The target, a PilZ domain-containing protein from Rhodanobacteraceae: MTAKVIPLEQRRAPRKRAAASPLVTDTISARPLGHLCNLSASGVLLIAPGRPRSEAVFQVRLPLGESPAAAIELGLQEQWHQAANAGQVWVGYRIIAIAPQDAVTLVQWLQRA

The starting binder, an antibody Fv: VH: QVQLQESGPGLVKPSETLSLTCTVSGFSRSKKALHWVRQAPGKGLEWLGVIYGDGDTDYNTPFTSRLTISVDTSKNQFSLKLSSVTAADTAVYYCARSDETALEHWGQGTLVTVSS VL: EIVLTQSPDFQSVTPKEKVTITCRASQSILGALHWYQQKPDQSPKLLIKHASTLQSGIPSRFSGSGSGTDFTLTINSLEAEDAATYYCQQDFSYTLTFGQGTKLEIK

The predicted pose of the binder on its target:
Amino acid sequence: MTAKVIPLEQRRAPRKRAAASPLVTDTISARPLGHLCNLSASGVLLIAPGRPRSEAVFQVRLPLGESPAAAIELGLQEQWHQAANAGQVWVGYRIIAIAPQDAVTLVQWLQRA
Amino acid sequence: QVQLQESGPGLVKPSETLSLTCTVSGFSRSKKALHWVRQAPGKGLEWLGVIYGDGDTDYNTPFTSRLTISVDTSKNQFSLKLSSVTAADTAVYYCARSDETALEHWGQGTLVTVSS
Amino acid sequence: EIVLTQSPDFQSVTPKEKVTITCRASQSILGALHWYQQKPDQSPKLLIKHASTLQSGIPSRFSGSGSGTDFTLTINSLEAEDAATYYCQQDFSYTLTFGQGTKLEIK
Repeated sequence: MTAKVIPLEQRRAPRKRAAASPLVTDTISARPLGHLCNLSASGVLLIAPGRPRSEAVFQVRLPLGESPAAAIELGLQEQWHQAANAGQVWVGYRIIAIAPQDAVTLVQWLQRA
Repeated sequence: QVQLQESGPGLVKPSETLSLTCTVSGFSRSKKALHWVRQAPGKGLEWLGVIYGDGDTDYNTPFTSRLTISVDTSKNQFSLKLSSVTAADTAVYYCARSDETALEHWGQGTLVTVSS
Repeated sequence: EIVLTQSPDFQSVTPKEKVTITCRASQSILGALHWYQQKPDQSPKLLIKHASTLQSGIPSRFSGSGSGTDFTLTINSLEAEDAATYYCQQDFSYTLTFGQGTKLEIK
């Protein structure tokens, strides 16, 4: 019986699913980027209804609950995108900027069941 | 406490351009999306389009050739122009605002009648 | 285009009864479904955002549920003031769409 091999990328910070699938928006324009699928301490996965915007870097607002205080702001850099069903697109981002108070909010959110 | 107010002529002749203005108070343009929605008499709601804080727009597909949404940030106003109107464009026109998702704030609406 | 189909189109209901209105999307819209109330000669009013989040000032007898393609608005113990037309709306796509509406009357 061969032991299951875990690829290195599966050993990174664990991803937590965002069951509410909140909309992630550009903080300056309010233009939508897509809906949150999951995130970790270092990465964000969105599903978008079409091709990603041409910019590679965004400042975004990400609601992590119903309260305005539960929203965080992130700098995101696109790492990859891939076609999904029905013209949708998966887009993977790296977190490249986060203010200290928002980082605390993110860590608390990730630690909840 | 966001307030939205539509204004413009209530009567427009066929083939002319329908032009409406929405005045927004308490709005921060850099964080909000501004929409136009219409409702023909006795009918449901029909989304027309949106303008974002950076001036980008998305239009409902049937209107892409006739519709222009623009903003004048110095006056806290945004506007709708719909060219080549017909009787089918008779409706109550609403402006609405989205802070993130959903249309949270609506104007009172203004009836526009297209009549030959 | 994402089509939203509401059911029923019309319902006449006795006060204090439970009312269920459904909205079906032509493709998955995750939780990006919102509910509005429109009383005669008034602007639409947002009731529920993101399938289940009740808005401030909306009575607790209103609730929403669902995800993916099937969504439900529930009015528990209907009041006379709830006579209105109800719309679902999606913003999953860059182009927003509304359901055709459900008109609710009180017997």

Binder residues carry H: or L: for the heavy or light chain, each numbered sequentially, and target residues have no prefix. All structures and binding outcomes were computed, and none was measured.

The site combined loops and strands, with arginines beside small nonpolar patches. In the starting model, CDR-H2 met the loop from Ser29 to Pro32, its aspartates pairing with Arg31 and Arg53, while H:Glu100 in CDR-H3 paired with Arg61. The light chain set L:Leu30 and L:Phe92 against the strand residue His35, and L:Tyr94 against Pro32, Pro49 and Gly50. This design was the first template, meaning the best design so far, on which each step was made.

## Step 1

H:Y52T/L:F92Y was predicted to be deleterious, and the template was kept. H:Tyr52 had rested against Arg31 and Pro32, and L:Phe92 in CDR-L3 against His35 and Gln88. The variant could not be placed reliably. Threonine offers much less surface than a ring, and tyrosine adds a hydroxyl that is costly to bury, so either edit could have been responsible.

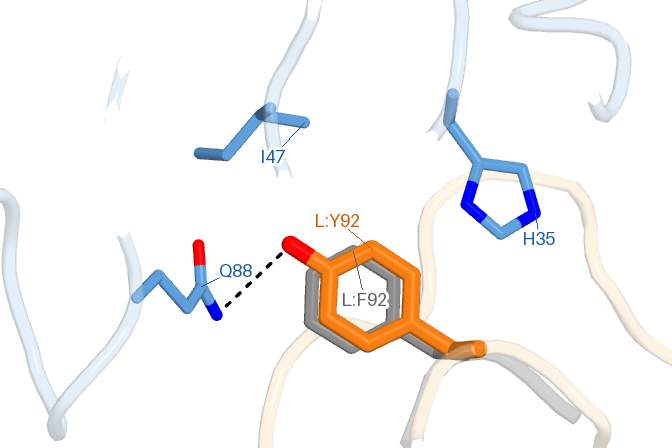
L:F92Y beside His35, Ile47 and Gln88, with the old side chain gray, the new one orange and target residues blue. Dashes in these pictures mark polar contacts in a single prediction; the text goes by what most predictions agree on, which may be fewer bonds.

## Step 2

H:Y52W/H:G53L was predicted to strengthen binding and became the template. H:Trp52 retained Arg31 and Pro32 and also reached Ala30. H:Leu53 preserved the glycine's backbone hydrogen bond to Ser29 while laying a side chain over Ser29 and Ala30. Fuller coverage of this loop probably explained the pair's advantage.

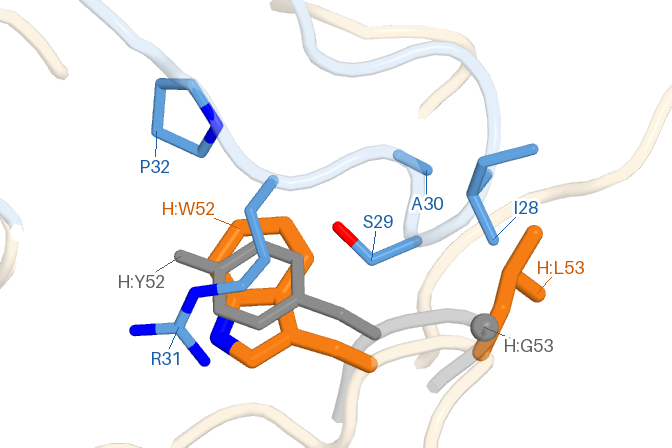
H:Y52W/H:G53L along the target loop from Ile28 to Pro32.

## Step 3

The prediction for H:L34I/H:T101G was neutral, and neither edit was retained. Position H:34 in CDR-H1 made no lasting target contact with either side chain, and H:101 in CDR-H3 only grazed Leu23 before and after. Elsewhere, H:Leu53 gained Ile28 while H:Glu100 lost its packing against Arg61, changes that may have offset each other.

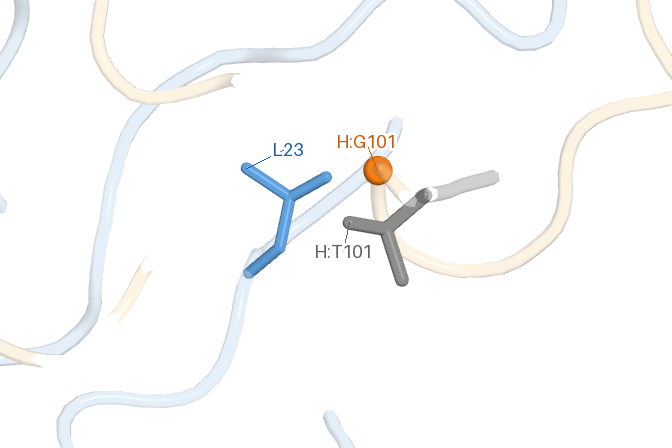
H:T101G near target Leu23.

## Step 4

H:D54L/L:Y94D was far inferior by the score and was discarded. In the template, H:Asp54 lay against Ser29, and L:Tyr94 against Pro32 and Pro49. No dependable arrangement emerged for the variant. Prolines generally suit an aromatic neighbour better than a small carboxylate, although the loss of charge in CDR-H2 may also have mattered.

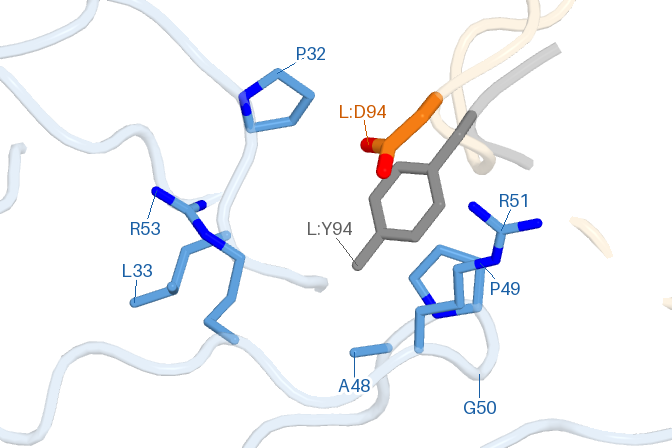
L:Y94D amid target residues including Pro32, Pro49, Gly50 and Arg53.

## Step 5

H:W52D/L:Q27Y was predicted to weaken binding greatly, so the template stood. H:Trp52 had covered Ala30, Arg31 and Pro32, whereas L:Gln27 in CDR-L1 had merely brushed Ala86 and Gln88. The new contacts could not be assigned with confidence. Removing the large ring seemed the likelier cause, since aspartate could not replace its surface even with an arginine nearby.

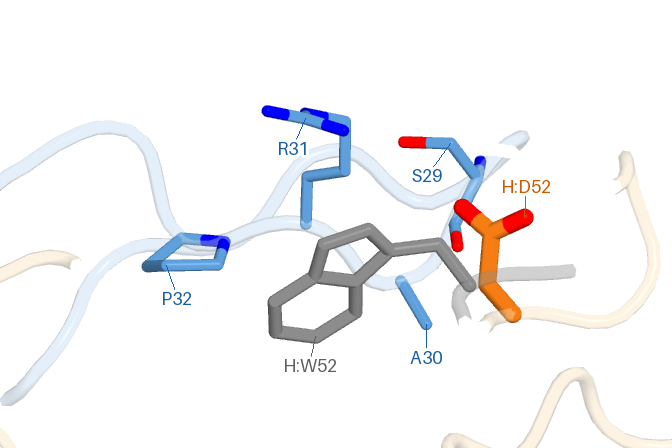
H:W52D laid onto the template's pose, beside target Ser29 to Pro32.

## Step 6

H:E100S/L:F92Y was predicted to be strongly deleterious and was dropped. H:Glu100 had touched Thr25 and formed a salt bridge with Arg61, which a short, uncharged serine cannot do. L:Phe92 had sat among His35, Ile47, Pro49 and Gln88. As in step 1, a variant bearing L:Tyr92 had no reliable placement, but the hydroxyl was never tested alone.

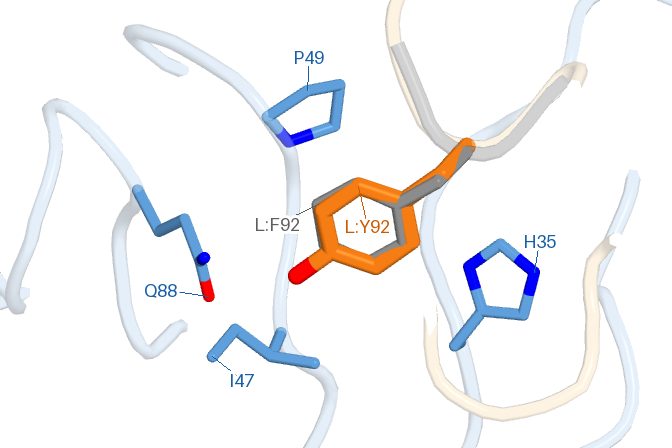
L:F92Y with target His35, Ile47, Pro49 and Gln88.

## Step 7

By the score, L:S28D/L:S93D was inferior, and the template remained. The faint contact of L:Ser28 with Gln88 disappeared, while position L:93 stayed marginal to Pro49. L:Leu30 also lost Ser21, although H:Thr101 gained Leu23. Neither aspartate found a positive partner, so the added charges may have carried a desolvation cost with little return.

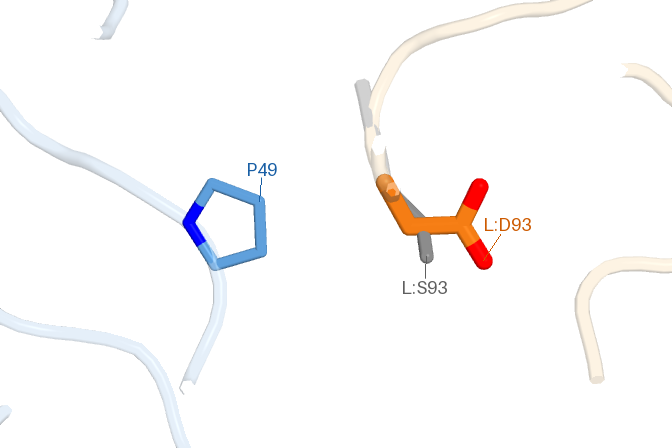
L:S93D next to target Pro49.

## Step 8

L:G31S/L:D91G was predicted to be highly beneficial and supplied the next template. L:Ser31 lightly touched Ala20, where glycine had made no stable contact, and L:Gly91 gave up the aspartate's slight contact with His35. Elsewhere, H:Leu53 gained Ile28, H:Thr101 gained Pro32, L:Tyr94 shifted from Pro32 to Gly50, and H:Glu100 lost packing against Arg61 but kept the salt bridge. These modest changes did not readily explain so large a gain. Relief from a poorly paired charge at L:91 was one possibility.

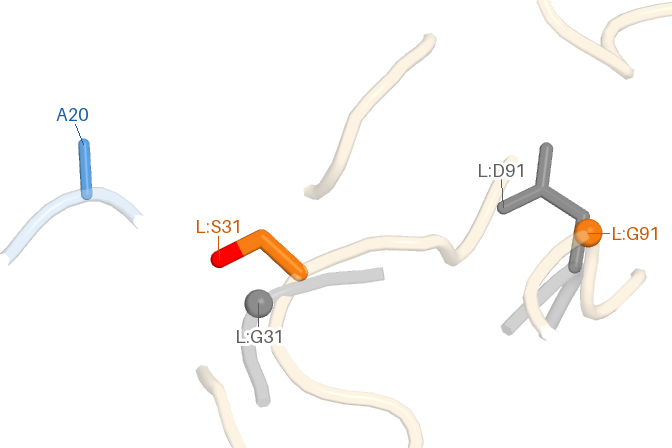
L:G31S/L:D91G, shown with target Ala20.

## Step 9

Much weaker binding was predicted for H:W52Y/H:E100Q/L:F92I, which was set aside. H:Tyr52 held Arg31 and Pro32 but missed Ala30, and neighbouring H:Leu53 lost Ile28. H:Gln100 stayed against Leu23 without the salt bridge to Arg61. L:Ile92 kept His35 but fell short of Pro49 and Gln88. With losses across the interface, no single edit could be blamed.

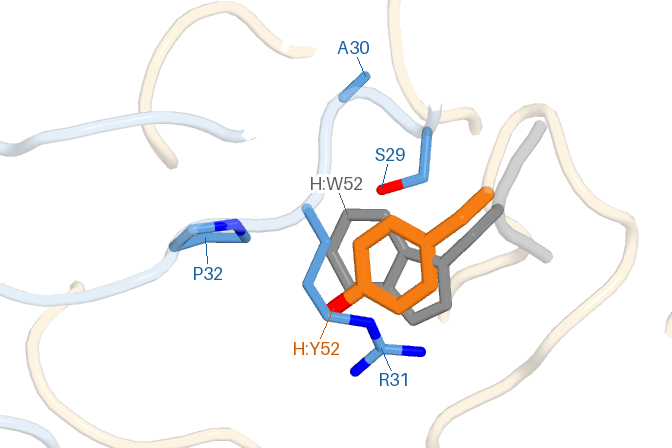
H:W52Y by target Ser29, Ala30, Arg31 and Pro32.

## Step 10

H:D54S/L:L30Y/L:F92V was markedly inferior by the score and went no further. L:Tyr30 kept Ser21 and His35, adding Ile47 and a hydrogen bond to Gln88. However, L:Val92 surrendered Pro49 and Gln88, and H:Ser54 scarcely reached Ser29. H:Asp56 also lost its salt bridge to Arg31, and H:Leu53 its contact with Ile28. The new ring at L:30 apparently could not compensate.

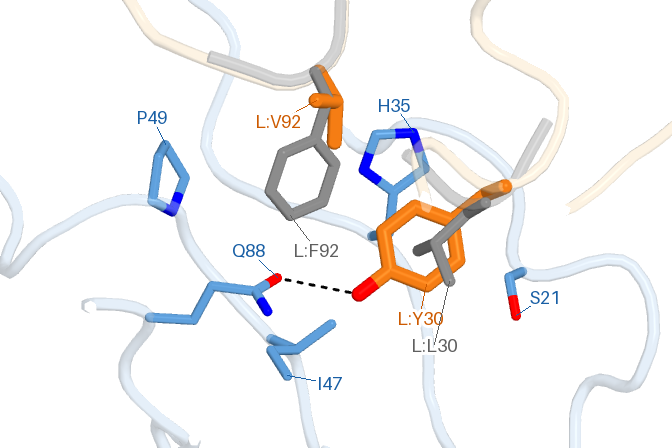
L:L30Y/L:F92V among target Ser21, His35, Ile47, Pro49 and Gln88.

## Step 11

H:D54Y/L:L30S was predicted to be severely deleterious, leaving the template unchanged. H:Asp54 had adjoined Ser29, and L:Leu30 had covered Ser21 and His35, but the variant's position was uncertain. A bulky tyrosine might have crowded the loop, or serine might have offered His35 too little nonpolar surface.

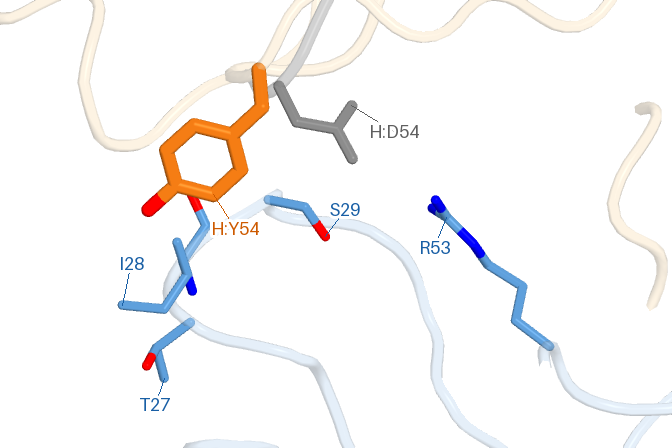
H:D54Y laid onto the template's pose, near target Thr27, Ile28, Ser29 and Arg53.

## Step 12

L:F92M/L:S93R was predicted to weaken binding sharply and was not carried forward. L:Phe92 had spanned His35, Pro49 and Gln88, with L:Ser93 at the fringe of Pro49. Without a trustworthy model of the variant, the cause stayed open. Flexible methionine may have been a poor substitute for a flat ring, and arginine brought bulk and positive charge toward an already basic site.

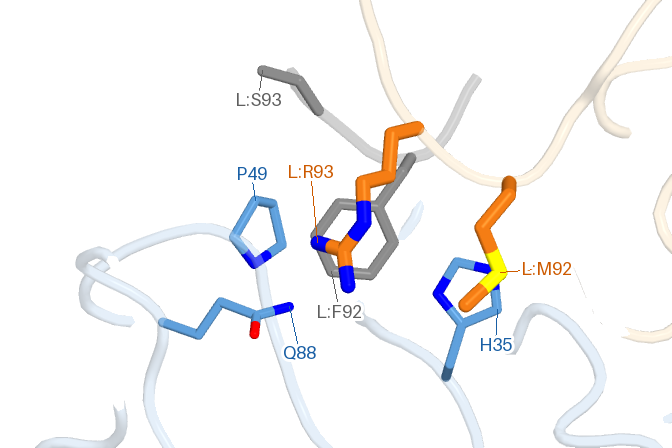
L:F92M/L:S93R with target His35, Pro49 and Gln88.

## Step 13

H:D54L/L:L30T was inferior by the score, and the template held. H:Leu54 added Ile28 to the Ser29 contact, and L:Thr30 kept Ser21 and His35 while hydrogen bonding to the latter. Other light-chain residues gained contacts with Ala20, Ile47 and Ala86. Yet H:Leu53 lost Ile28, and the salt bridge from H:Asp56 to Arg31 broke, as in step 10. This recurrence suggested that H:Asp54 helped position CDR-H2, and that extra contacts need not repay a lost charge pair.

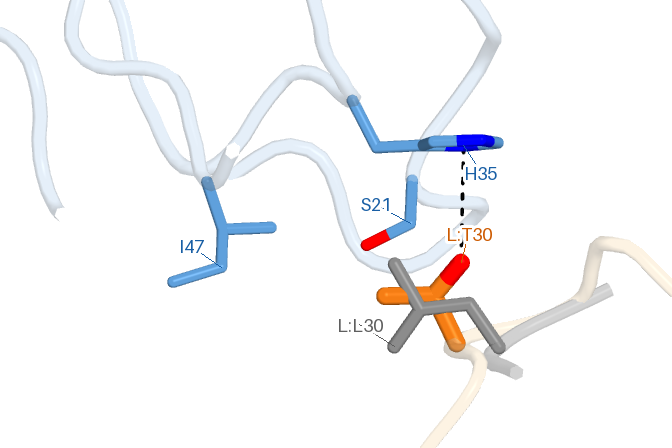
L:L30T beside target Ser21, His35 and Ile47.

## Step 14

H:L34I/H:W52Y was predicted to be neutral and was not adopted. Position H:34 again had no persistent target partner. This time H:Tyr52 covered Ala30, Arg31 and Pro32 as tryptophan had, although H:Leu53 lost Ile28. Either ring thus seemed adequate, which pointed to the edits at H:100 and L:92 as the likelier liabilities in step 9.

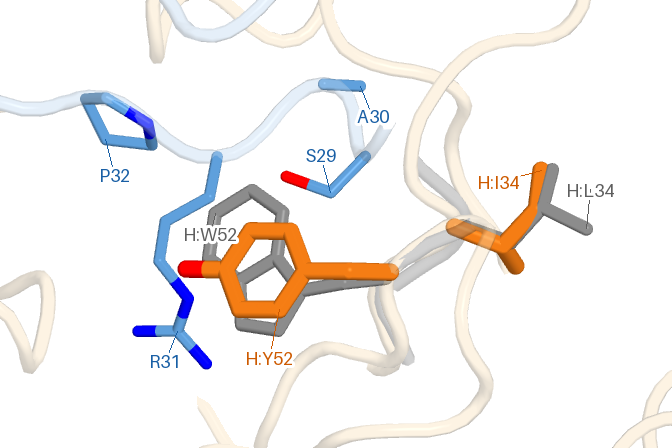
H:L34I/H:W52Y, shown with the target loop from Ser29 to Pro32.

## Step 15

H:S98A/H:T101Q/L:L30I was superior by the score and became the template. The longer H:Gln101 reached Leu23 as well as Pro32, while L:Ile30 kept His35 and exchanged polar Ser21 for nonpolar Ile47. Position H:98 had no stable target contact in either form. L:Gln27 gained Ala86 and L:Tyr94 moved its packing from Gly50 to Pro32, while H:Asp54 left Ser29 and H:Asp58 lost its salt bridge to Arg31. Better coverage of nonpolar strand residues may have outweighed those losses, though the edits were not separated.

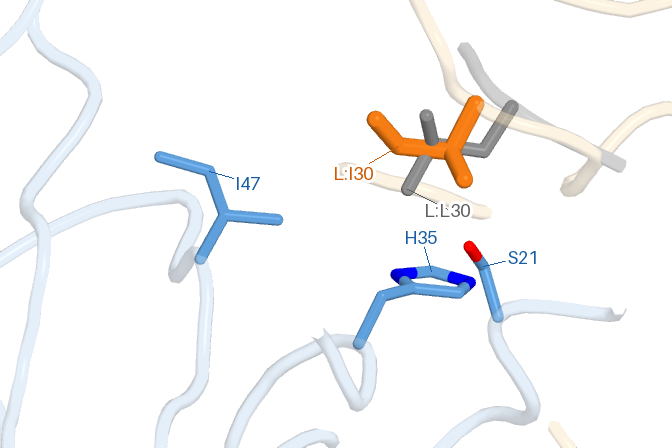
L:L30I with target Ser21, His35 and Ile47.

## The resulting design

The best design combined H:Y52W/H:G53L/H:S98A/H:T101Q with L:L30I/L:G31S/L:D91G. It was far superior to the start by the score, and its interface was predicted with confidence.

Its sequence: VH: QVQLQESGPGLVKPSETLSLTCTVSGFSRSKKALHWVRQAPGKGLEWLGVIWLDGDTDYNTPFTSRLTISVDTSKNQFSLKLSSVTAADTAVYYCARADEQALEHWGQGTLVTVSS VL: EIVLTQSPDFQSVTPKEKVTITCRASQSIISALHWYQQKPDQSPKLLIKHASTLQSGIPSRFSGSGSGTDFTLTINSLEAEDAATYYCQQGFSYTLTFGQGTKLEIK

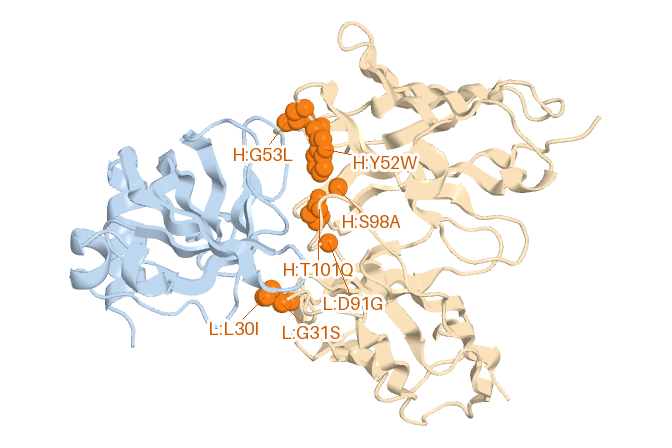
The whole final complex, with the target pale blue, the binder pale orange and side chains that differ from the start as orange spheres.

The predictions favored an aromatic ring, tryptophan or tyrosine, at H:52 over Ala30 to Pro32, with leucine at H:53 covering Ile28 to Ala30 and keeping the backbone hydrogen bond to Ser29. Acidic side chains suited the arginines: in the final model H:Asp54 paired with Arg31, H:Asp56 with Arg31 and Arg53, and H:Glu100 with Arg61. H:Gln101 spanned Leu23 and Pro32.

On the light chain, they favored phenylalanine at L:92 against His35, Pro49 and Gln88, tyrosine at L:94 against the two prolines, and a branched nonpolar residue at L:30. Serine at L:31 and glycine at L:91 were beneficial as a pair.

Because edits always came in groups, these preferences remained inferences. The predictions argued against designs that removed the rings at H:52 or L:94, replaced L:Phe92, neutralized H:54 or H:100, put a small polar residue at L:30, or added charge at L:28 or L:93.